The starting design is a helical minibinder of 90 residues, modelled against a plasmid pRiA4b Orf3-like domain-containing protein from Gammaproteobacteria.

Target sequence: MKTYTIKVALRDVSPMVWRRFRLASDTSLAYLHFIIQIAHGWDDEYLHKFRIYGKDYGIYHEGGIAFSDNPFHVTLETLKLEVGDRFTYEYNFFESWLHDIRVEEIKDNCSKKVPSCLGGNNIPGVTAFEEMDKMLEFAQALAEADDSTTIGEL

Starting binder: RRRRFEEVLEVFPEIKRRRPGLTPLELMVELAERMGFDELAEEAREAKRRAEEEAESGEGDEDERRDRRKEAVLRLLRKILKEARRSRRR

In silico complex, binder last:
Amino acid sequence: MKTYTIKVALRDVSPMVWRRFRLASDTSLAYLHFIIQIAHGWDDEYLHKFRIYGKDYGIYHEGGIAFSDNPFHVTLETLKLEVGDRFTYEYNFFESWLHDIRVEEIKDNCSKKVPSCLGGNNIPGVTAFEEMDKMLEFAQALAEADDSTTIGEL
Amino acid sequence: RRRRFEEVLEVFPEIKRRRPGLTPLELMVELAERMGFDELAEEAREAKRRAEEEAESGEGDEDERRDRRKEAVLRLLRKILKEARRSRRR
Repeated sequence: MKTYTIKVALRDVSPMVWRRFRLASDTSLAYLHFIIQIAHGWDDEYLHKFRIYGKDYGIYHEGGIAFSDNPFHVTLETLKLEVGDRFTYEYNFFESWLHDIRVEEIKDNCSKKVPSCLGGNNIPGVTAFEEMDKMLEFAQALAEADDSTTIGEL
Repeated sequence: RRRRFEEVLEVFPEIKRRRPGLTPLELMVELAERMGFDELAEEAREAKRRAEEEAESGEGDEDERRDRRKEAVLRLLRKILKEARRSRRR
């Protein structure tokens, strides 16, 4: 299975708030958004966007930014990312909680569990990185479901 | 004292075994109700109602309706997990 290791770090905060994830190559930007939200314990009450190679992506909400691509169908693999590439994720355009995301590793034949949180720093109010895997596994199963999927298939 | 977060993870397999025919949105309702998160349960019921109305009307793009339902499920799950973490701070 092809996997990506990424580091997500909140910009301009000390001590740094960061998480490192191992993700399947077919992880969508919509799912990555929810992973970041879970990591911070945020409520997804504000607008967000990714900026990747000069283009913006995100889930559209009425009154917000319209995006040309469907983030549920834009994946890490379709973006043709390379090791060392960087992009950003911004949440709450008034507070500008801007994250730097760096691609640290791409493996073509990884047999390890995905999604997985490989590390981070534990700060009060942020989901402990040791607890992330249970949350991510649960969230991934539900993110892959559609109208015809029942929970018995998960 | 057992963490409410771990209780969520234990309740899900039970619901899956007893009621495997539920959709993900129906699961969010059941999970919130079982955990006693009344405000989140009402939010989940409203999301389910809206999804049913959109499906019956046939308005808009089917892919967009599906993506909105997936988003609603993930938003509700995140809120349920956050509330479960908060409940253990006593």

The binder's helix 4 lies across the target, reaching from target N70 and F72, past F34, to an acidic loop containing D43 and D44. Binder helices 1 and 2 join it around a target helix that presents M135, F138 and L142. All structures and binding effects here are computed, not measured, and may be mistaken. Each variant is compared with its parent, the best design up to that point.

What happens with F12Q/L77I, which puts a polar side chain in helix 1 and a β-branched one in helix 4? Predicted affinity decreases, and the parent stays. Binder F12 rested on target F138, and L77 on target F138, A139 and L142. The variant cannot be placed reliably, so its contacts are unknown. Both edits alter the same nonpolar patch, and neither can be blamed alone.

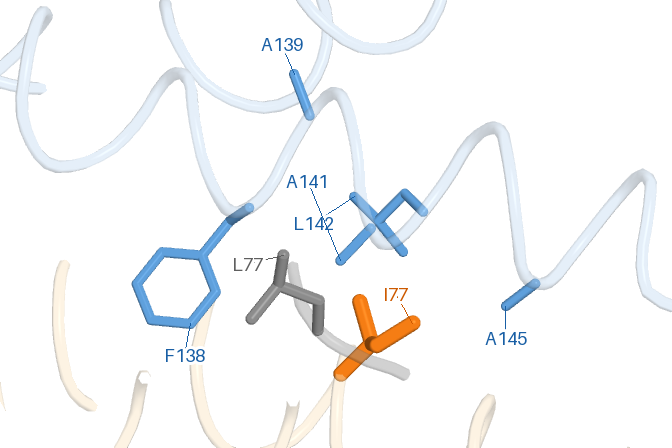
L77I beside target F138, A139 and L142, with the old side chain gray, the new one orange and target residues blue. The close-ups each come from a single predicted structure, whose polar contacts are dashed; the text follows the consensus of the predictions, so the two can differ.

Does lengthening an acid in helix 4 with D63E matter? Predicted affinity is about the same. The aspartate had no lasting partner, whereas the glutamate reaches target H73 and forms a hydrogen bond. Such a bond may do little more than replace one with water. The edit is set aside.

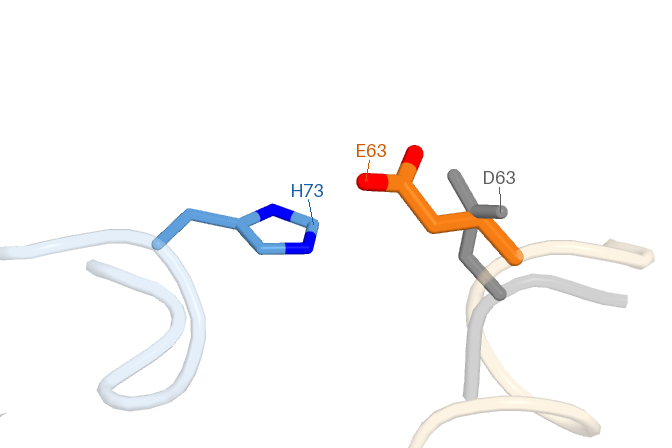
D63E and target H73.

How about reversing a charge one turn along, with D67R? This decreases predicted affinity and is not kept. Binder D67 made a hydrogen bond with target N70 and lay against F72, while the arginine variant has no dependable binding pose. The short acid probably fits a space that the long, positive side chain does not.

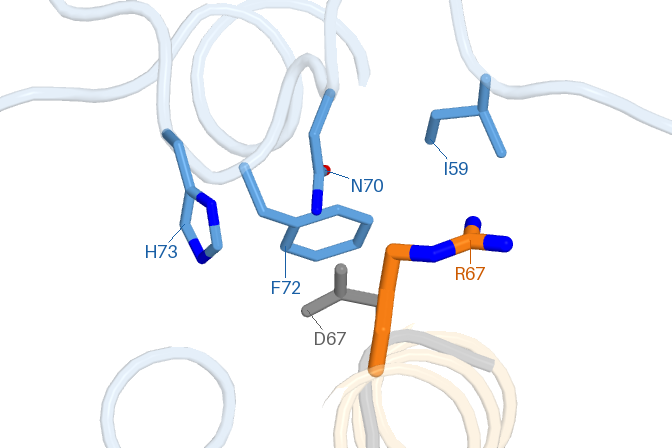
D67R among target I59, N70, F72 and H73.

What does R3Y do in the loop at the binder's N terminus? It leaves predicted affinity essentially unchanged, so R3 stays. The arginine's salt bridge to target E131 gives way to a glancing tyrosine contact, while binder F5 comes to rest on E131. That salt bridge appears dispensable, or the new packing offsets its loss.

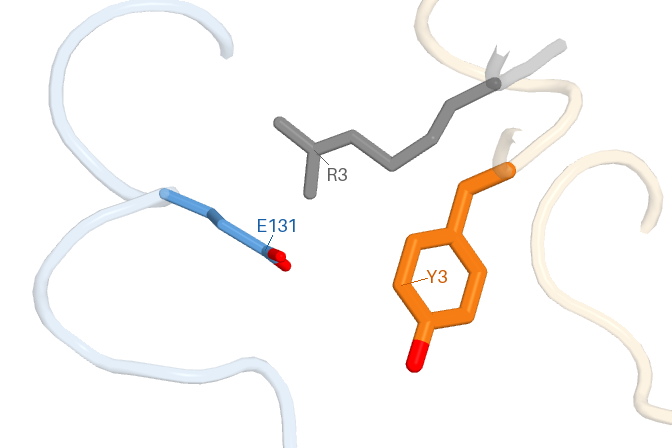
R3Y next to target E131.

And if F12P places a proline in helix 1? Predicted affinity decreases sharply, and the edit is dropped. The ring that met target F138 is gone, and no trustworthy pose emerges. Proline also lacks the backbone NH that a helix uses for hydrogen bonding, so the cost may combine lost packing with a distorted helix.

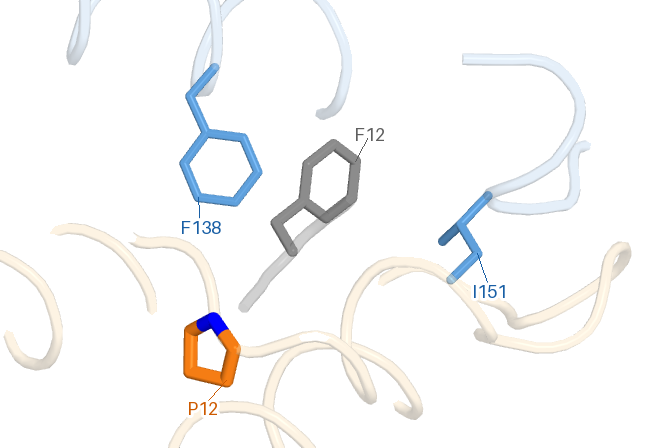
F12P laid onto the parent's pose, with target F138 and I151.

What comes of D63E/E71Y, both in helix 4? Predicted affinity increases, and this variant becomes the parent. Binder E63 again bonds to target H73. Y71 keeps the glutamate's contacts with target F34, I59 and F72 and adds packing and hydrogen bonds with D44 and H61, although binder R78 loses touch with D44. Since D63E alone made no clear difference, the tyrosine is the likely cause. Its ring suits the nonpolar neighbours, and it removes a negative charge near the acidic loop.

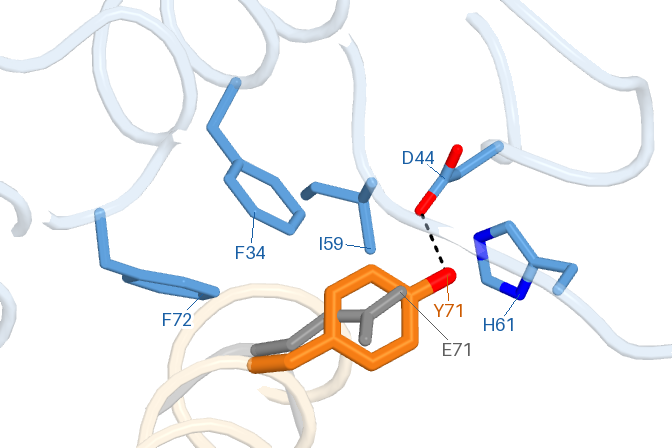
E71Y among target F34, D44, I59, H61 and F72.

Does neutralizing the new glutamate with E63Q change anything? Predicted affinity holds steady. Glutamine keeps both the packing and the hydrogen bond with target H73, suggesting that this contact needs no charge. The parent retains E63.

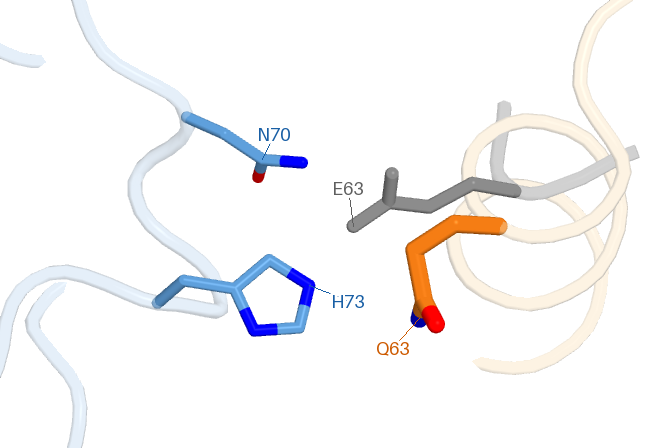
E63Q near target N70 and H73.

What if L77G removes a side chain from helix 4? The result is an increase in predicted affinity, and G77 is carried forward. Leucine pressed against target F138, A139 and L142, whereas glycine only grazes F138 and L142. Elsewhere, binder F12 gains target L142 and binder P24 gains target D146, while binder K16 lets go of the target's C-terminal tail. Glycine usually costs both packing and helix stability, so the local contacts do not explain the gain. Perhaps less bulk lets the binder settle differently.

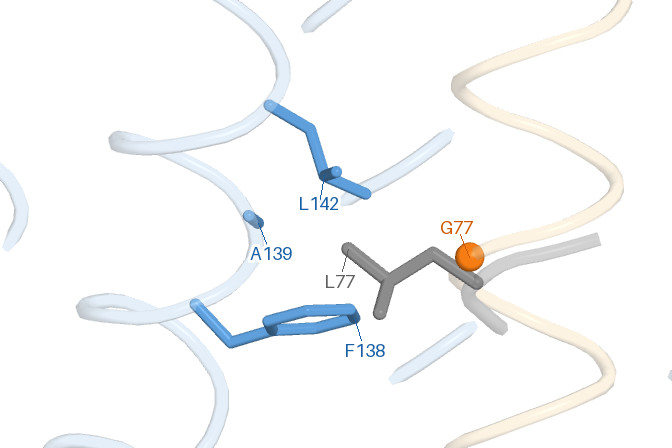
L77G facing target F138, A139 and L142.

How does helix 1 respond to F5Y/L9R? Predicted affinity decreases, so neither edit is kept. Y5 retains the phenylalanine's contacts with target K134 and M135 but loses E131. Binder L9 touched target K134 and F138; arginine gives up F138 and brings its positive charge close to K134, though it forms a salt bridge with target E137. Repulsion and lost packing are plausible causes, but this pair alone cannot separate the edits.

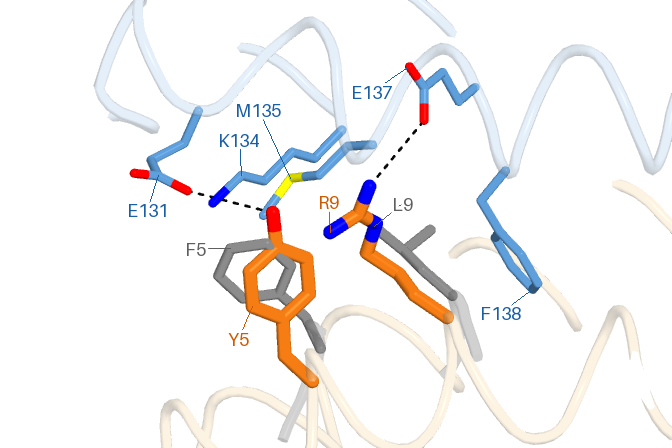
F5Y/L9R alongside target E131, K134, M135, E137 and F138.

What follows when Y71R trades the ring in helix 4 for a positive charge? There is a decrease in predicted affinity, and Y71 remains. Arginine still lies against target I59, H61 and F72 and bonds to H61, but the hydrogen bond to D44 is replaced by one to the backbone of target Y60. With both glutamate and arginine faring worse than tyrosine, this site seems to prefer an aromatic ring with a polar tip.

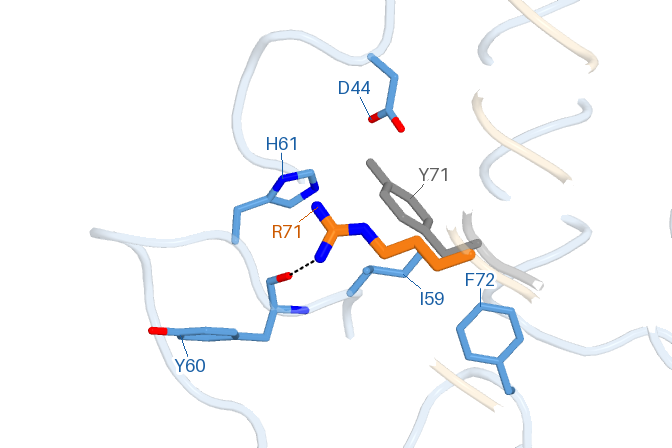
Y71R with target D44, I59, Y60, H61 and F72.

What about P20I/L31V, in a binder loop and helix 2 respectively? Predicted affinity decreases greatly, and the parent stands. Neither proline nor isoleucine at position 20 has a steady target contact, while shortening L31 to valine loses target F138. Binder D67 also loses a hydrogen bond to target H73, and R78 its packing on target W42. Uncovering F138 could be responsible, but so could losing a proline that shapes the loop.

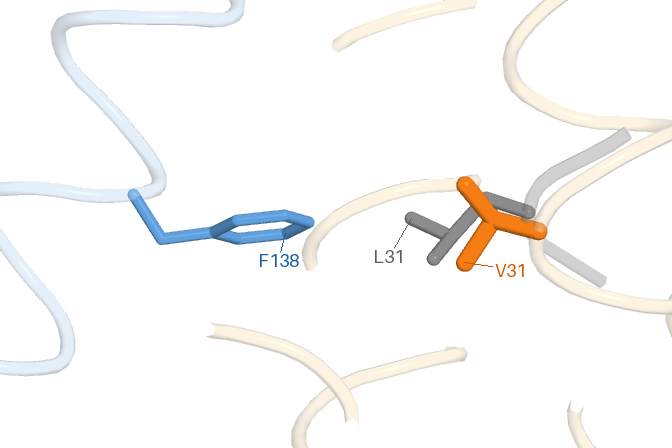
L31V opposite target F138.

Does moving a side-chain branch, with L74I in helix 4, make a difference? It decreases predicted affinity, so leucine is retained. Both isomers touch target F34, and binder R78 shifts its packing from target W42 to D44. These contacts explain little; isoleucine's branch near the backbone may fit the site or the helix less well.

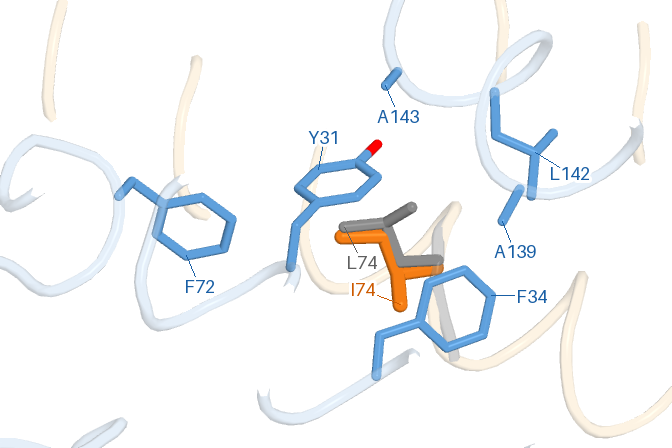
L74I amid target Y31, F34, F72, A139, L142 and A143.

How does R85Y fare, toward the end of helix 4? Predicted affinity stays roughly level, and the edit is not adopted. Arginine had a hydrogen bond to target T127 and a salt bridge to E131. Tyrosine instead touches and hydrogen-bonds to E131, and both side chains lie against T127 and M135. The two arrangements appear to be worth about the same.

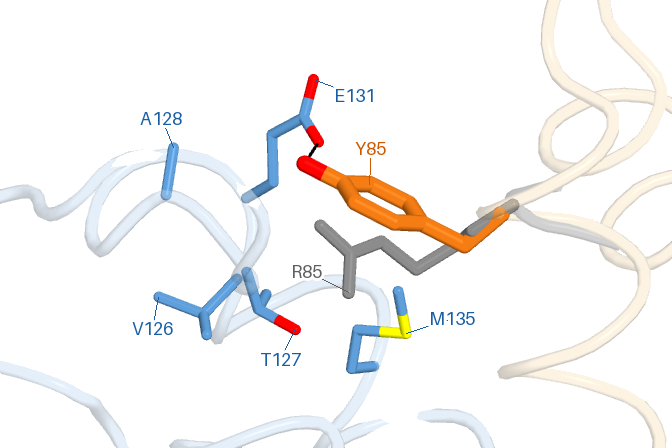
R85Y near target T127, E131 and M135.

What is the effect of K70L, a nonpolar swap in helix 4? No clear change in predicted affinity results, and K70 stays. Leucine keeps the lysine's contact with target F72 and loses the one with D146, which suggests that the latter contributes little.

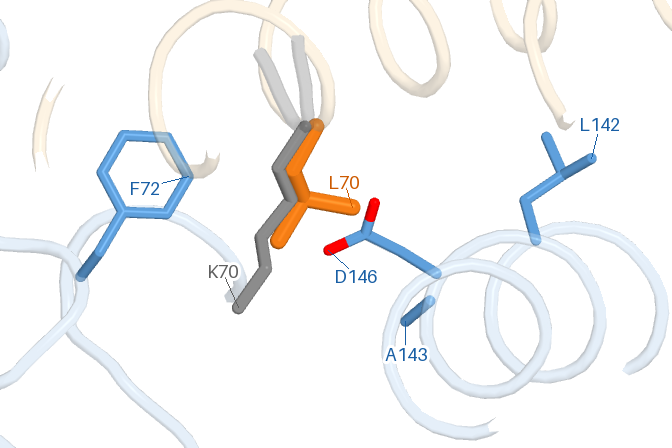
K70L with target F72, L142, A143 and D146.

And the same swap farther along the helix, K82L? Here predicted affinity decreases, and the lysine is kept. Binder K82 formed a salt bridge with target D43 and a hydrogen bond to the backbone of G41. Leucine can make neither and simply touches G41. This part of the acidic loop seems to reward a positive hydrogen-bond donor.

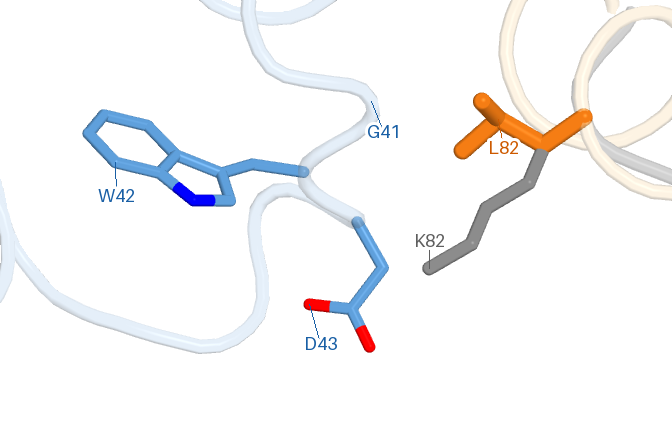
K82L beside target G41, W42 and D43.

What does R78L bring, one turn earlier? Predicted affinity increases greatly, making this the new parent. Arginine lay along target W42 and D43, with a hydrogen bond to the W42 backbone and a salt bridge to D43. Leucine still touches D43 but nestles against target F34, Q37 and I38, while binder Y71 regains packing on target D44. Filling this largely nonpolar recess probably outweighs the lost polar bonds and avoids the cost of partly burying a charge.

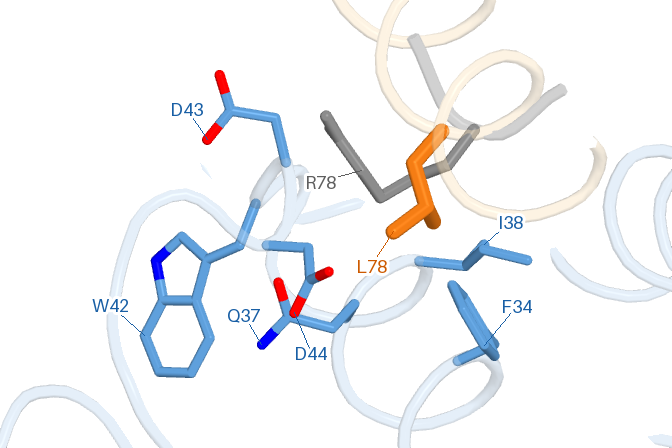
R78L among target F34, Q37, I38, W42, D43 and D44.

What if L81M puts a longer, more flexible side chain in helix 4? Predicted affinity hardly moves, so L81 remains. Methionine keeps the leucine's contacts with target M135 and F138 and also reaches I38. Meanwhile binder R3 and F5 lose target E131, and F5 picks up target K134. The gains and losses may cancel.

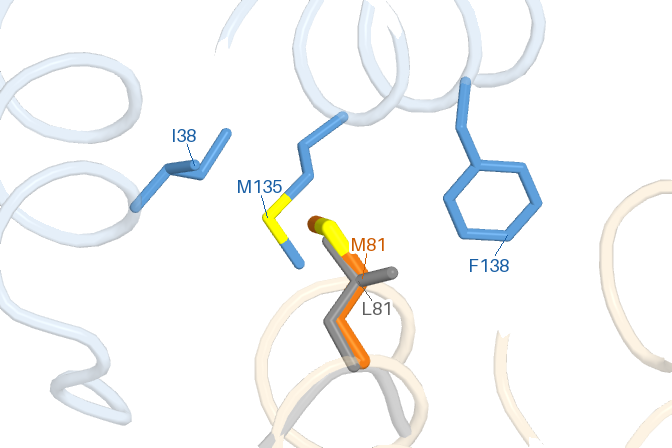
L81M with target I38, M135 and F138.

How does F5Y in helix 1 behave on its own? Predicted affinity is much the same, and the parent keeps F5. Tyrosine holds on to target M135 and loses E131. This points to L9R as the likelier cause of the decrease with F5Y/L9R, although the parent has changed since then.

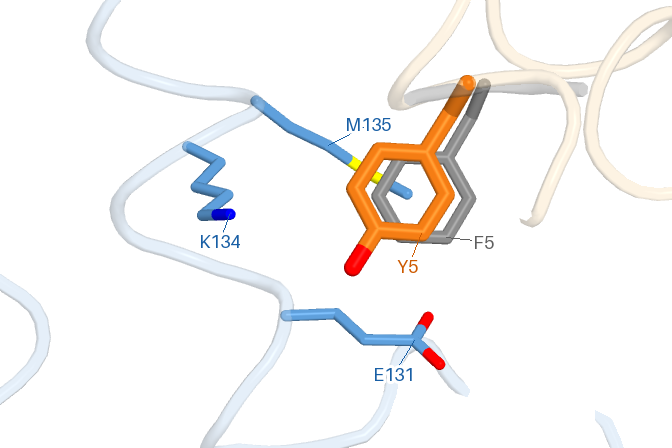
F5Y near target E131, K134 and M135.

The best design overall is D63E/E71Y/L77G/R78L, with a confidently modelled interface and a predicted affinity far above that of the start.

Final binder: RRRRFEEVLEVFPEIKRRRPGLTPLELMVELAERMGFDELAEEAREAKRRAEEEAESGEGDEEERRDRRKYAVLRLGLKILKEARRSRRR

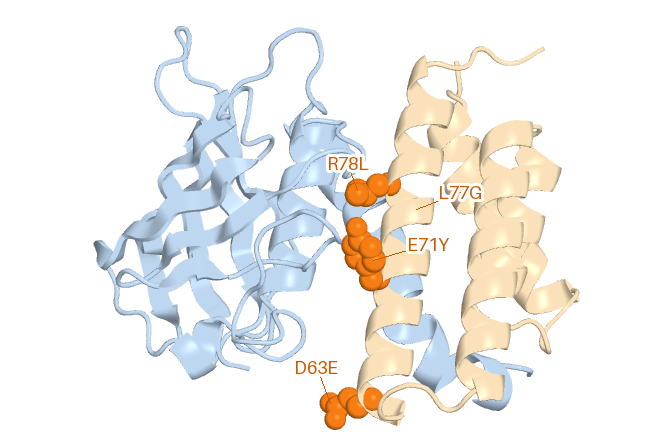
The whole final complex, with the target pale blue, the binder pale orange and the side chains that differ from the start as orange spheres.

Against this target, the predictions favor a helix 4 with a nonpolar centre and polar contacts on either side. Binder Y71, L74 and L78 surround target F34. Position 71 does best with tyrosine, which combines ring packing with a hydrogen bond to target D44. Position 74 prefers leucine to isoleucine, and position 78 strongly prefers it to arginine. On the flanks, the models favor a short acid at binder 67, facing target N70 and H73, and a lysine at binder 82, paired with target D43.

The other main patch surrounds target F138 and L142, covered by nonpolar binder residues including L9, F12 and L31. Every variant that altered one of these three had lower predicted affinity, though most carried a second edit. Nearby position 77 does better with glycine than with leucine. Binder positions 3, 5, 63, 70, 81 and 85 tolerate the single edits tried, and an extra contact there brings no clear gain. The predictions argue against proline at binder 12, charged side chains at 71, arginine at 67, 78 and probably 9, and giving up the lysine at 82.